# Antibody Fv variants against the FKBP-type domain of trigger factor

The Fv covered a patch of β-strands and two neighbouring loops on the FKBP-type PPIase domain of trigger factor from Beutenbergia cavernae. This surface mixed aliphatic side chains and methionines with aspartates and exposed backbone.

Target sequence: GDYVVIDMTATIDGEEVDTVSGVSYEIGSGNMLDGLDEALVGLAADETATFSAPLAGGDRAGEAADVSVTVTAVKVQELP

Starting Fv: VH: EVQLVESGGGLVQPGRSLRLSCTASGFTFSDYWMDWVRQAPGKGLEWVAEIKSEDNGYHTEYAESVKGRFTISRDDSKSIVYLQMNSLRTEDTALYYCTRAQFSLSDGFLGSRMDVWGKGTTVTVSS VL: DIQMTQSPSSVSASVGDRVTITCRASQSIVNYLNWYQQKPGKAPKLLIYKADELESGVPSRFSGSGSGTDFTLTISSLQPEDFASYFCQQGLMGPYTFGGGTKVEME

Predicted complex (target, then binder):
């Protein structure tokens, strides 16, 4: 249950295809990409991990994105 | 050409079970995530459950209102997604839609969207 | 869960009118907002994804805008086939919650 604020960059074949910042996420929730929760285990603020996330649907189904995730803040749980 | 056809709806008493099926055709079923969305009479849309593709580990996710009671599963060899609904309640009464979810490269791989919908199958839970 | 608040709940309009529908998320969903159209007795149809990307085959009179928490669907010149209900949905993370809907009806 801990919440983090994360930035992520997704790359396919060396080209950046998506980048997001400032996403509030509950570690262990399974609410986003497969592999994200595992990548976040043990990550401290300002640390980065990478993982591979397979695509679903569309012309490139079965390919995987290389995702770089950075924890920018670690939050003590507060109800919004 | 792309089609989703739901079946298995009906009238059941509270506390009973029902299993919905959704048969897919016209696309490579194993490449897509599949969802169930329901709509109570005269009400809006409520997301119910999702099952991801084999490449995503067949991971499942559920709305809090159905967690522990409903189970989504899929059989890729038959191109069918299922929703097992146990311990049904009157508030589960709805038209249940099978949906195809896309999670695609250049248009925001981090997000899900439902680009194909079936016509739905009606579940009525009443004494 | 991310709550999606949609307004207005209904709007009366005439053919040719500009119609604007808004959707607000309880927390930032970046730009992962989808819009769906549902005509009476029919299944929903995807119109817009990722806030402003038109699904294939959707007429250009539909447009979307917004990021973060506040989003807008605009129909620039309402056509007879556009009288329907419209739903927003956040697609960033599960549960993929929907807004309450907006019914666009003939004045």
């Amino acid at each position: 249950g801990d919440y983090v604020v994360i930035d992520m960059t997704a790359t396919i074949d060396g080209e950046e295809v998506d980048t997001v910042s400032g996403v509030s996420y509950e570690i262990g929730s399974g609410n986003m990409l497969d592999g994200l929760d595992e990548a976040l285990v043990g990550l401290a603020a300002d640390e980065t991990a990478t993982f591979s996330a397979p695509l679903a649907g569309g012309d490139r189904a079965g390919e995987a994105a290389d995702v770089s995730v950075t924890v920018t803040a670690v939050k003590v749980q507060e109800l919004p | 050409e792309v089609q989703l056809v739901e079946s298995g709806g009906g009238l059941v008493q509270p506390g009973r079970s029902l299993r919905l099926s959704c048969t897919a055709s016209g696309f490579t079923f194993s490449d897509y995530w599949m969802d169930w969305v329901r709509q109570a009479p005269g009400k809006g849309l409520e997301w119910v459950a999702e099952i991801k593709s084999e490449d995503n580990g067949y991971h499942t996710e559920y709305a809090e209102s159905v967690k522990g009671r409903f189970t989504i599963s899929r059989d890729d060899s038959k191109s069918i997604v299922y929703l097992q609904m146990n311990s049904l309640r009157t508030e589960d009464t709805a038209l249940y839609y099978c949906t195809r979810a896309q999670f695609s490269l250049s248009d925001g791989f981090l997000g899900s969207r439902m680009d194909v919908w079936g016509k739905g199958t009606t579940v009525t839970v009443s004494s | 869960d991310i709550q999606m608040t949609q307004s207005p709940s209904s709007v009366s309009a005439s053919v040719g009118d500009r119609v604007t529908i808004t959707c607000r998320a309880s927390q930032s969903i970046v730009n992962y907002l989808n819009w769906y159209q549902q005509k009476p007795g029919k299944a929903p149809k995807l119109l817009i994804y990722k806030a402003d990307e038109l699904e294939s085959g959707v007429p250009s009179r539909f447009s979307g805008s917004g990021s973060g928490t506040d989003f807008t669907l605009t129909i620039s010149s309402l056509q007879p086939e556009d009288f329907a209900s419209y739903f927003c949905q956040q697609g960033l993370m599960g549960p993929y919650t929907f807004g309450g809907g907006t019914k666009v009806e003939m004045e």

All structures and outcomes here were computed rather than measured, and real binding may differ. Each variant was made from the parent, meaning the best design up to that point, and compared with it. Binder residues carry a VH or VL prefix, and residues without one belong to the target. Numbering runs sequentially along each chain and follows no antibody scheme.

## 1. VH Y32L

VH Y32, in CDR-H1, rested against G57 and hydrogen-bonded to the backbone of G58. Replacing it with leucine was predicted to be harmless but no help, so the parent stayed. Leucine kept the G57 contact without the hydrogen bond, suggesting that this bond mattered little.

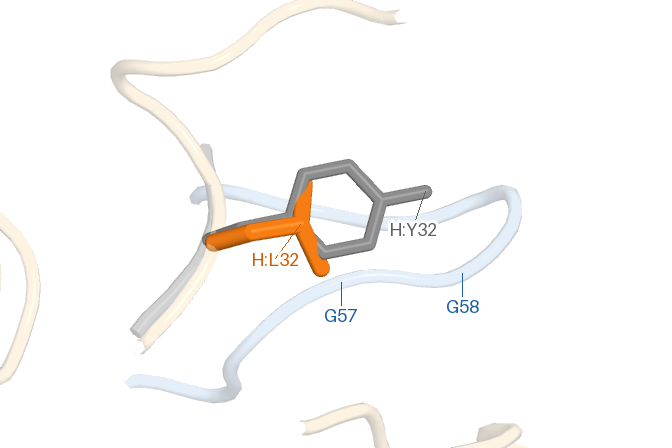
VH Y32L beside G57 and G58, with the old side chain in gray, the new one in orange and target residues in blue. Throughout, dashed lines are the polar contacts of just the one model drawn; the text goes by what most predictions agree on, which may be fewer bonds.

## 2. VH N56S and VH L105N

VH N56 in CDR-H2 bonded to the backbone of P54, while VH L105 in CDR-H3 lay against I12, V17 and L55. The variant came out ahead in the prediction and became the parent.

The serine only grazed D34 and P54, and the asparagine had no stable partner. However, VH F109 gained contact with L55 and A65, and the backbone of VH L110 bonded to D18. CDR-H3 may have settled more favorably, though neither change could be credited alone.

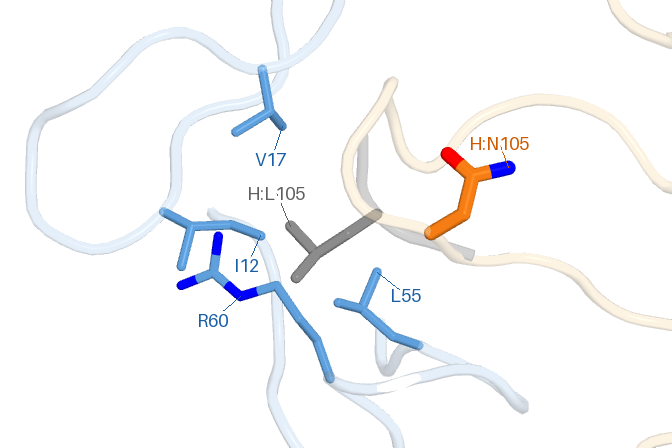
VH L105N with target residues I12, V17, L55 and R60.

## 3. VH L110F

In CDR-H3, VH L110 touched D18, V20 and L33, with its backbone bonded to D18. Phenylalanine was predicted to be helpful and was carried forward. It kept those interactions and also reached M8, T9, A10, T19 and V67. The broad, nonpolar ring probably filled a largely hydrophobic hollow that leucine had only partly occupied.

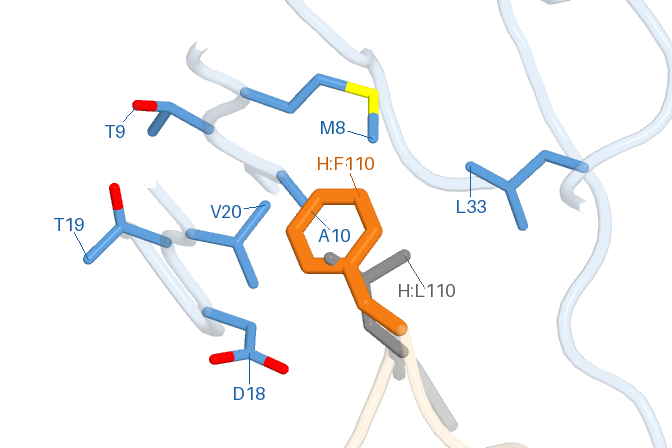
VH L110F among target residues M8, T9, A10, D18, T19, V20 and L33.

## 4. VL L92N

VL L92, in CDR-L3, sat against V23 and M32. With asparagine there, the design fell far behind in the prediction and was dropped. The complex could not be modelled with confidence, leaving no new contacts to interpret. A plausible cause was the cost of burying a polar amide against two nonpolar side chains.

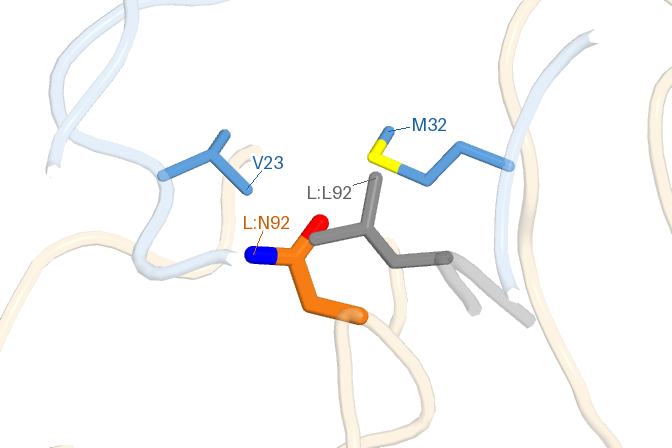
VL L92N with target residues V23 and M32.

## 5. VH D31F

VH D31 in CDR-H1 touched A61 and shared a backbone hydrogen bond with G57. The change to phenylalanine was predicted to be harmful and was not kept. Both interactions survived, so the local contacts did not explain the result. Further away, VL Q27 lost its bond to S24 and VL K50 gained a salt bridge with D18.

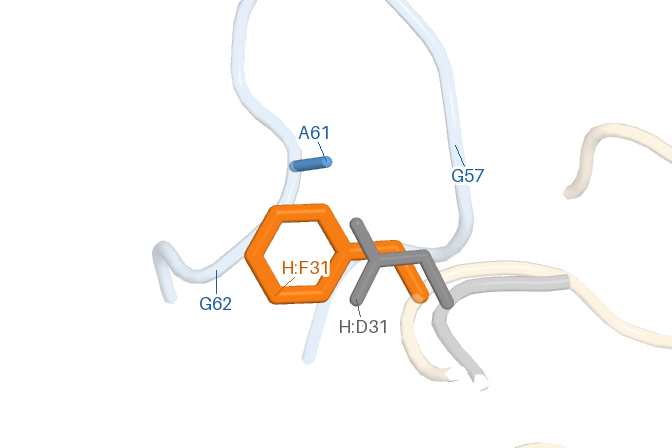
VH D31F near target residues G57, A61 and G62.

## 6. VL Q27T and VL M93H

VL Q27 in CDR-L1 bonded to the backbone of S24, and VL M93 in CDR-L3 contacted Y25, N31 and M32. This pair came out far behind the parent in the prediction.

Threonine only brushed S24, histidine lost Y25, and VL L92 came away from M32. A new salt bridge between VL K50 and D18 did not compensate. Threonine may have been too short or histidine too polar, but their effects could not be separated.

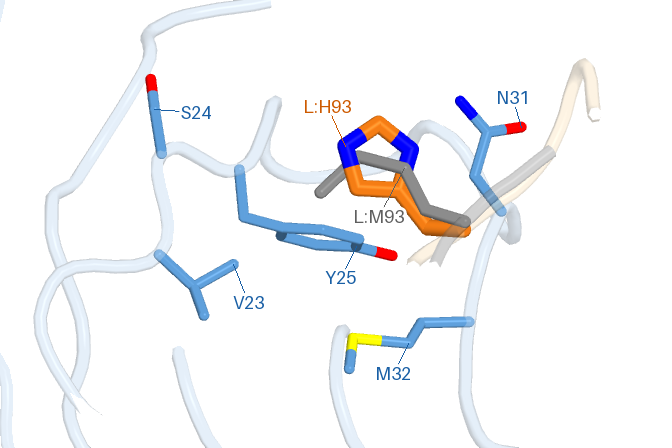
VL M93H with target residues V23, S24, Y25, N31 and M32.

## 7. VH W33M and VL Q27H

VH W33 in CDR-H1 lay against A56, and VL Q27 held the backbone of S24. Together the changes were predicted to be very harmful, and the parent stayed.

Methionine made no lasting contact, and histidine merely skimmed L79. VH Y32 also lost G57 and G58, and VH K52 lost its bond to M32, although CDR-H3 gained contacts with A56 and D18. The bulky tryptophan may have braced its neighbours, but the VL change could also have contributed.

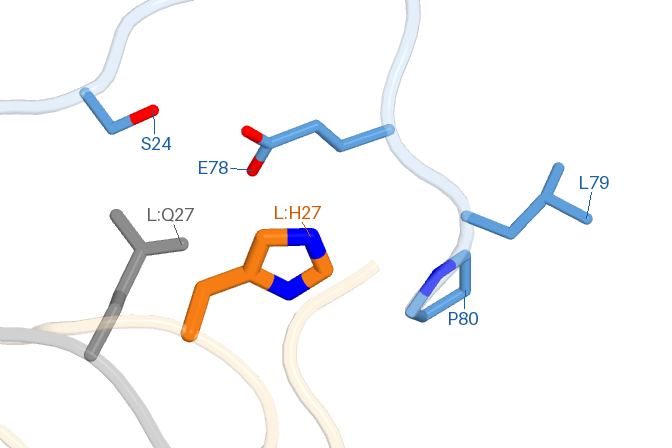
VL Q27H with target residues S24, E78, L79 and P80.

## 8. VH F110M and VL K50Y

VH F110 occupied the hollow lined by M8, A10, V20, L33 and V67, whereas VL K50 in CDR-L2 scarcely reached D18. The prediction put this variant far behind the parent. Methionine retained only the V20 contact and the backbone bond to D18, and tyrosine found no steady partner. Emptying the hollow was the likelier cause, though it was not tested separately.

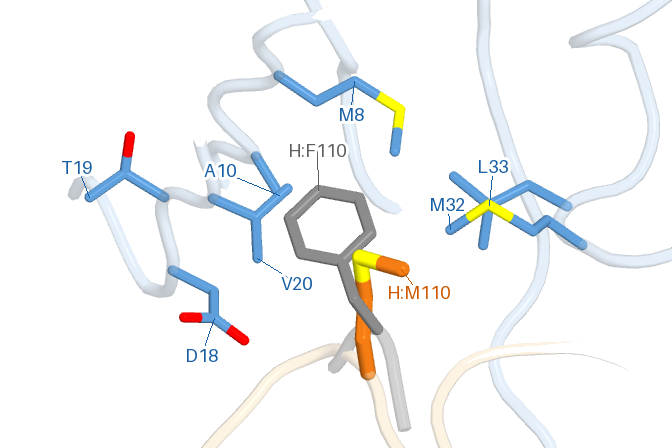
VH F110M among target residues M8, A10, D18, V20 and L33.

## 9. VH F110K and VL M93V

Lysine replaced the VH F110 ring in the hollow, and valine replaced VL M93, which had touched Y25, N31 and M32. The combination was predicted to be very harmful and was discarded.

The Fv shifted on the target. Lysine lay by M32 and A56 and formed a salt bridge with D34, valine met V23 and M32, and VH D31 and VH Y32 lost G57. A charged side chain would suit the nonpolar hollow poorly, which may explain the shift, although valine could have played a part.

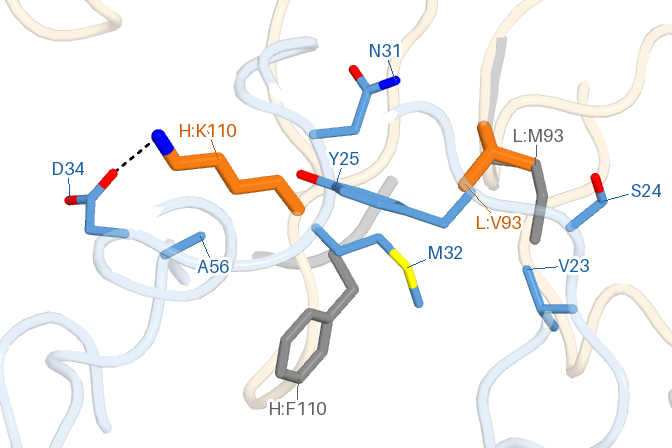
VH F110K and VL M93V, with the old binder laid onto the new pose, near target residues V23, Y25, N31, M32, D34 and A56.

## 10. VH N105L and VL Y32F

VH N105 made only glancing contact with L55, while VL Y32 in CDR-L1 bonded to D18 and leaned on V20. The variant came out behind in the prediction, so neither change was kept.

The restored leucine touched I12, V17, L55 and R60. Phenylalanine kept V20 but could not bond to D18, and VH F110 lost T9 and V67. The added leucine contacts apparently did not offset these losses.

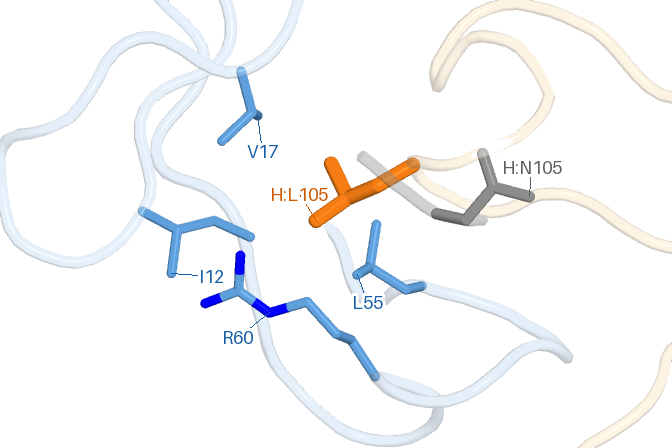
VH N105L with target residues I12, V17, L55 and R60.

## 11. VH Y32T and VL V30F

In the parent, VH Y32 contacted G57 and G58, and VL V30 in CDR-L1 touched V20. These changes left the variant far behind in the prediction.

Threonine had no stable contact. Phenylalanine spread over V20, S21 and V23, while VL L92 lost V23 and M32 and VL Q27 lost its S24 bond. The ring may have crowded its VL neighbours, though losing the G57 contact could also have mattered.

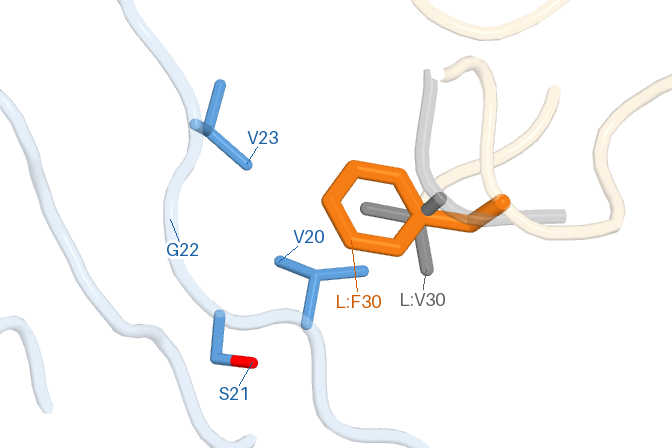
VL V30F along target residues V20, S21, G22 and V23.

## 12. VH S104G and VL M93V

VH S104 in CDR-H3 touched L55 and hydrogen-bonded to the A56 backbone, and VL M93 lay against Y25, N31 and M32. The pair came out about level in the prediction, and the parent was retained.

Glycine only grazed L55 and A56, valine kept just M32, and VL Y32 lost V20. The contacts did not explain why this cost so little. The tolerance of valine here pointed to lysine as the main problem in variant 9.

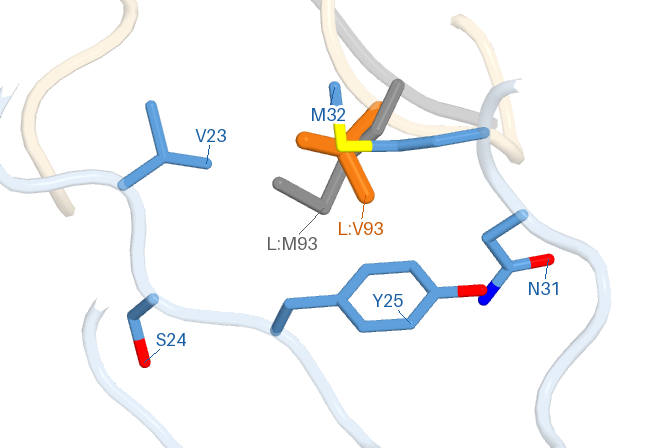
VL M93V with target residues V23, S24, Y25, N31 and M32.

## 13. VL Y32F

This change removed only the hydroxyl from VL Y32, which bonded to D18 while the ring touched V20. It was predicted to be harmful and was not adopted. As in variant 10, the ring stayed on V20 and VH F110 lost T9 and V67. VL L92 also lost M32. The bond to D18 therefore seemed to help seat the surrounding hydrophobic residues.

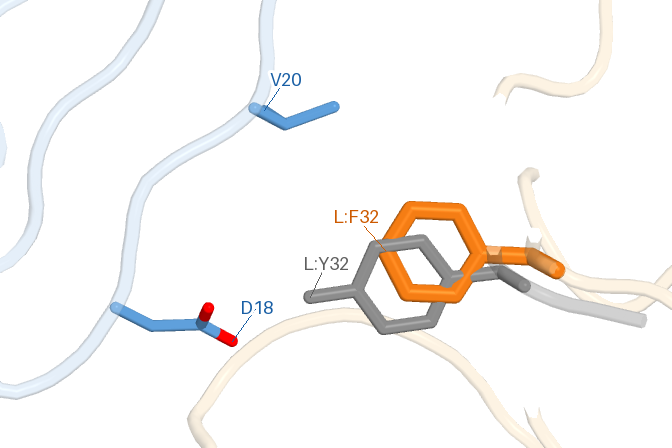
VL Y32F beside target residues D18 and V20.

## 14. VH F110H

Histidine replaced VH F110, which had reached across the hollow from V20 to V67. The variant came out far behind the parent in the prediction, and no reliable placement on the target emerged. Histidine is aromatic but smaller and more polar, so the site probably needed nonpolar bulk as well as a flat ring.

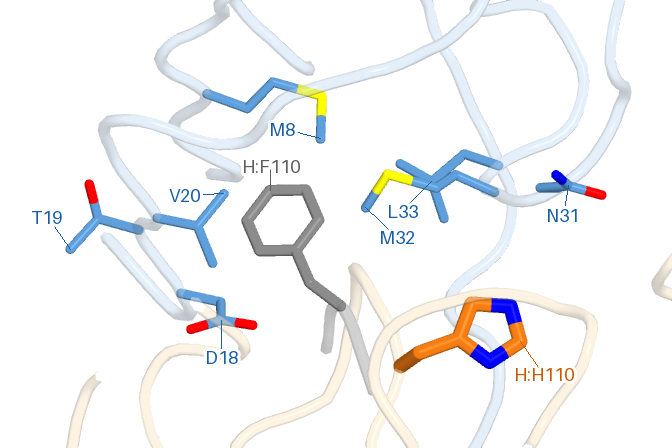
VH F110H with target residues M8, D18, V20, M32 and L33.

## 15. VH S106E

VH S106 in CDR-H3 lay just within reach of V17 and R60. Glutamate was predicted to be helpful, and this variant became the parent. The longer side chain rested against R60. Attraction between the opposite charges may have contributed, although no salt bridge was modelled.

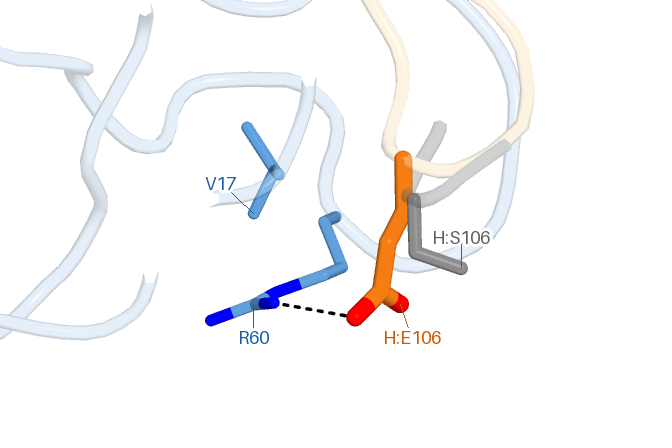
VH S106E near target residues V17 and R60.

## 16. VH K52R and VH F103S

VH K52 in CDR-H2 bonded to the M32 backbone and formed a salt bridge with D34. VH F103 in CDR-H3 shared a backbone hydrogen bond with A56. The prediction placed the variant ahead, and both changes were carried forward.

Arginine preserved the lysine's interactions, while serine only brushed A56. VH H59 traded a bond to D34 for one to the G30 backbone, and VH E106 came close to the like-charged D59. Arginine's broader hydrogen-bonding group or the removal of a bulky ring may have eased the fit, but the contacts gave no clear explanation.

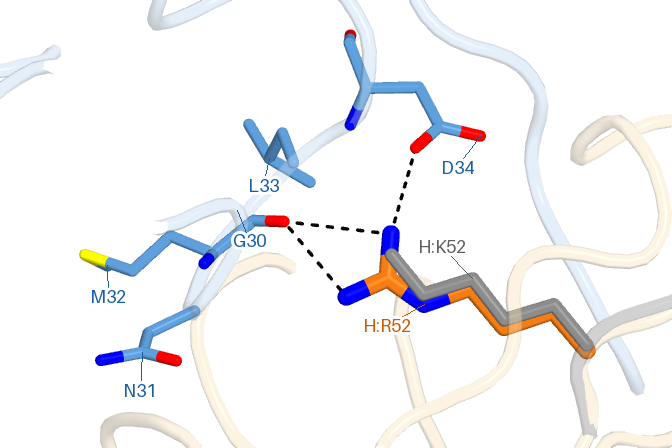
VH K52R beside the target loop from G30 to D34.

## 17. VL Q27Y and VL V30M

Within CDR-L1, VL Q27 bonded to the S24 backbone and VL V30 touched V20. Enlarging both was predicted to be very harmful, and the parent stayed.

Tyrosine lay on S24 without the hydrogen bond, and methionine reached V20 and V23. VH S103 gained a backbone bond to A56, but VH E106 lost R60 and VH F110 lost T9 and V67. Extra bulk at either position may have disturbed the seating of CDR-H3.

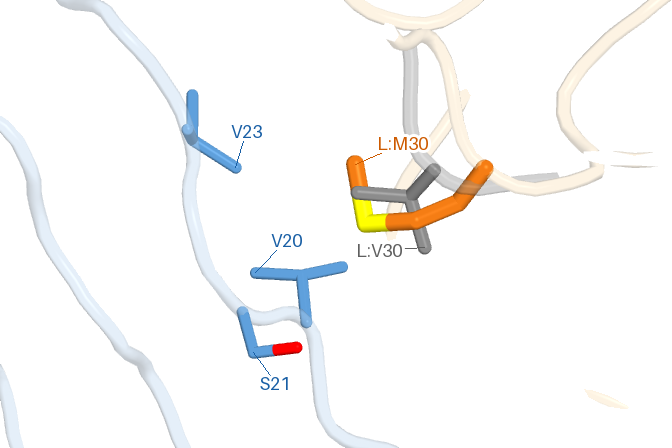
VL V30M with target residues V20, S21 and V23.

## The final design

Variant 16 was the best overall and came out far ahead of the start in the prediction, with a confidently modelled interface. It carried VH K52R, VH N56S, VH F103S, VH L105N, VH S106E and VH L110F, with VL unchanged.

Final Fv: VH: EVQLVESGGGLVQPGRSLRLSCTASGFTFSDYWMDWVRQAPGKGLEWVAEIRSEDSGYHTEYAESVKGRFTISRDDSKSIVYLQMNSLRTEDTALYYCTRAQSSNEDGFFGSRMDVWGKGTTVTVSS VL: DIQMTQSPSSVSASVGDRVTITCRASQSIVNYLNWYQQKPGKAPKLLIYKADELESGVPSRFSGSGSGTDFTLTISSLQPEDFASYFCQQGLMGPYTFGGGTKVEME

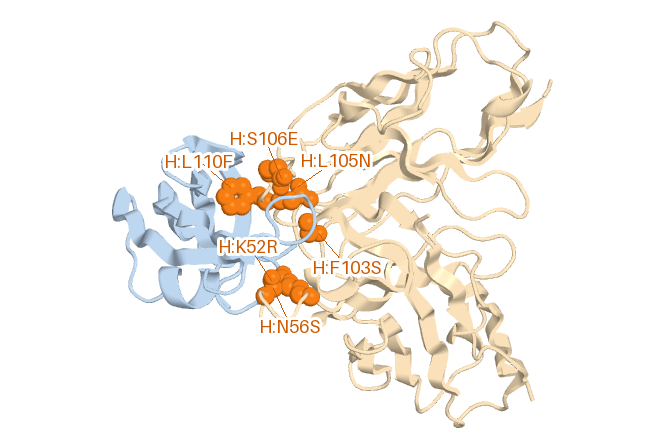
The whole final complex, with the target in pale blue, the binder in pale orange and side chains that differ from the start as orange spheres.

## What this target wants from a binder

The predictions most clearly favored a large, nonpolar ring at VH 110, filling the hollow around M8, A10, V20, L33 and V67 alongside VH F109. Next to this core, they favored tyrosine at VL 32 to bond with D18, and a hydrophobic residue at VL 92 against V23 and M32.

Along the target's loops, glutamate was preferred to serine at VH 106, beside R60. The best design also had a positive charge at VH 52 facing D34, tryptophan at VH 33 on A56, and small polar residues at VH 56, 103 and 105, though these positions were only tested in pairs. Backbone hydrogen bonds tied VH D31 to G57, VH S104 to A56 and VL G94 to N31.

The predictions argued against polar or flexible replacements at VH 110, a polar residue at VL 92, phenylalanine at VH 31 and loss of the VL Y32 hydroxyl. Every variant that replaced VL Q27 or enlarged VL V30 fell far behind, always with a second change present, so glutamine and valine remained the safer choices there. Extra contacts at the rim were not favored when the hydrophobic core lost its own.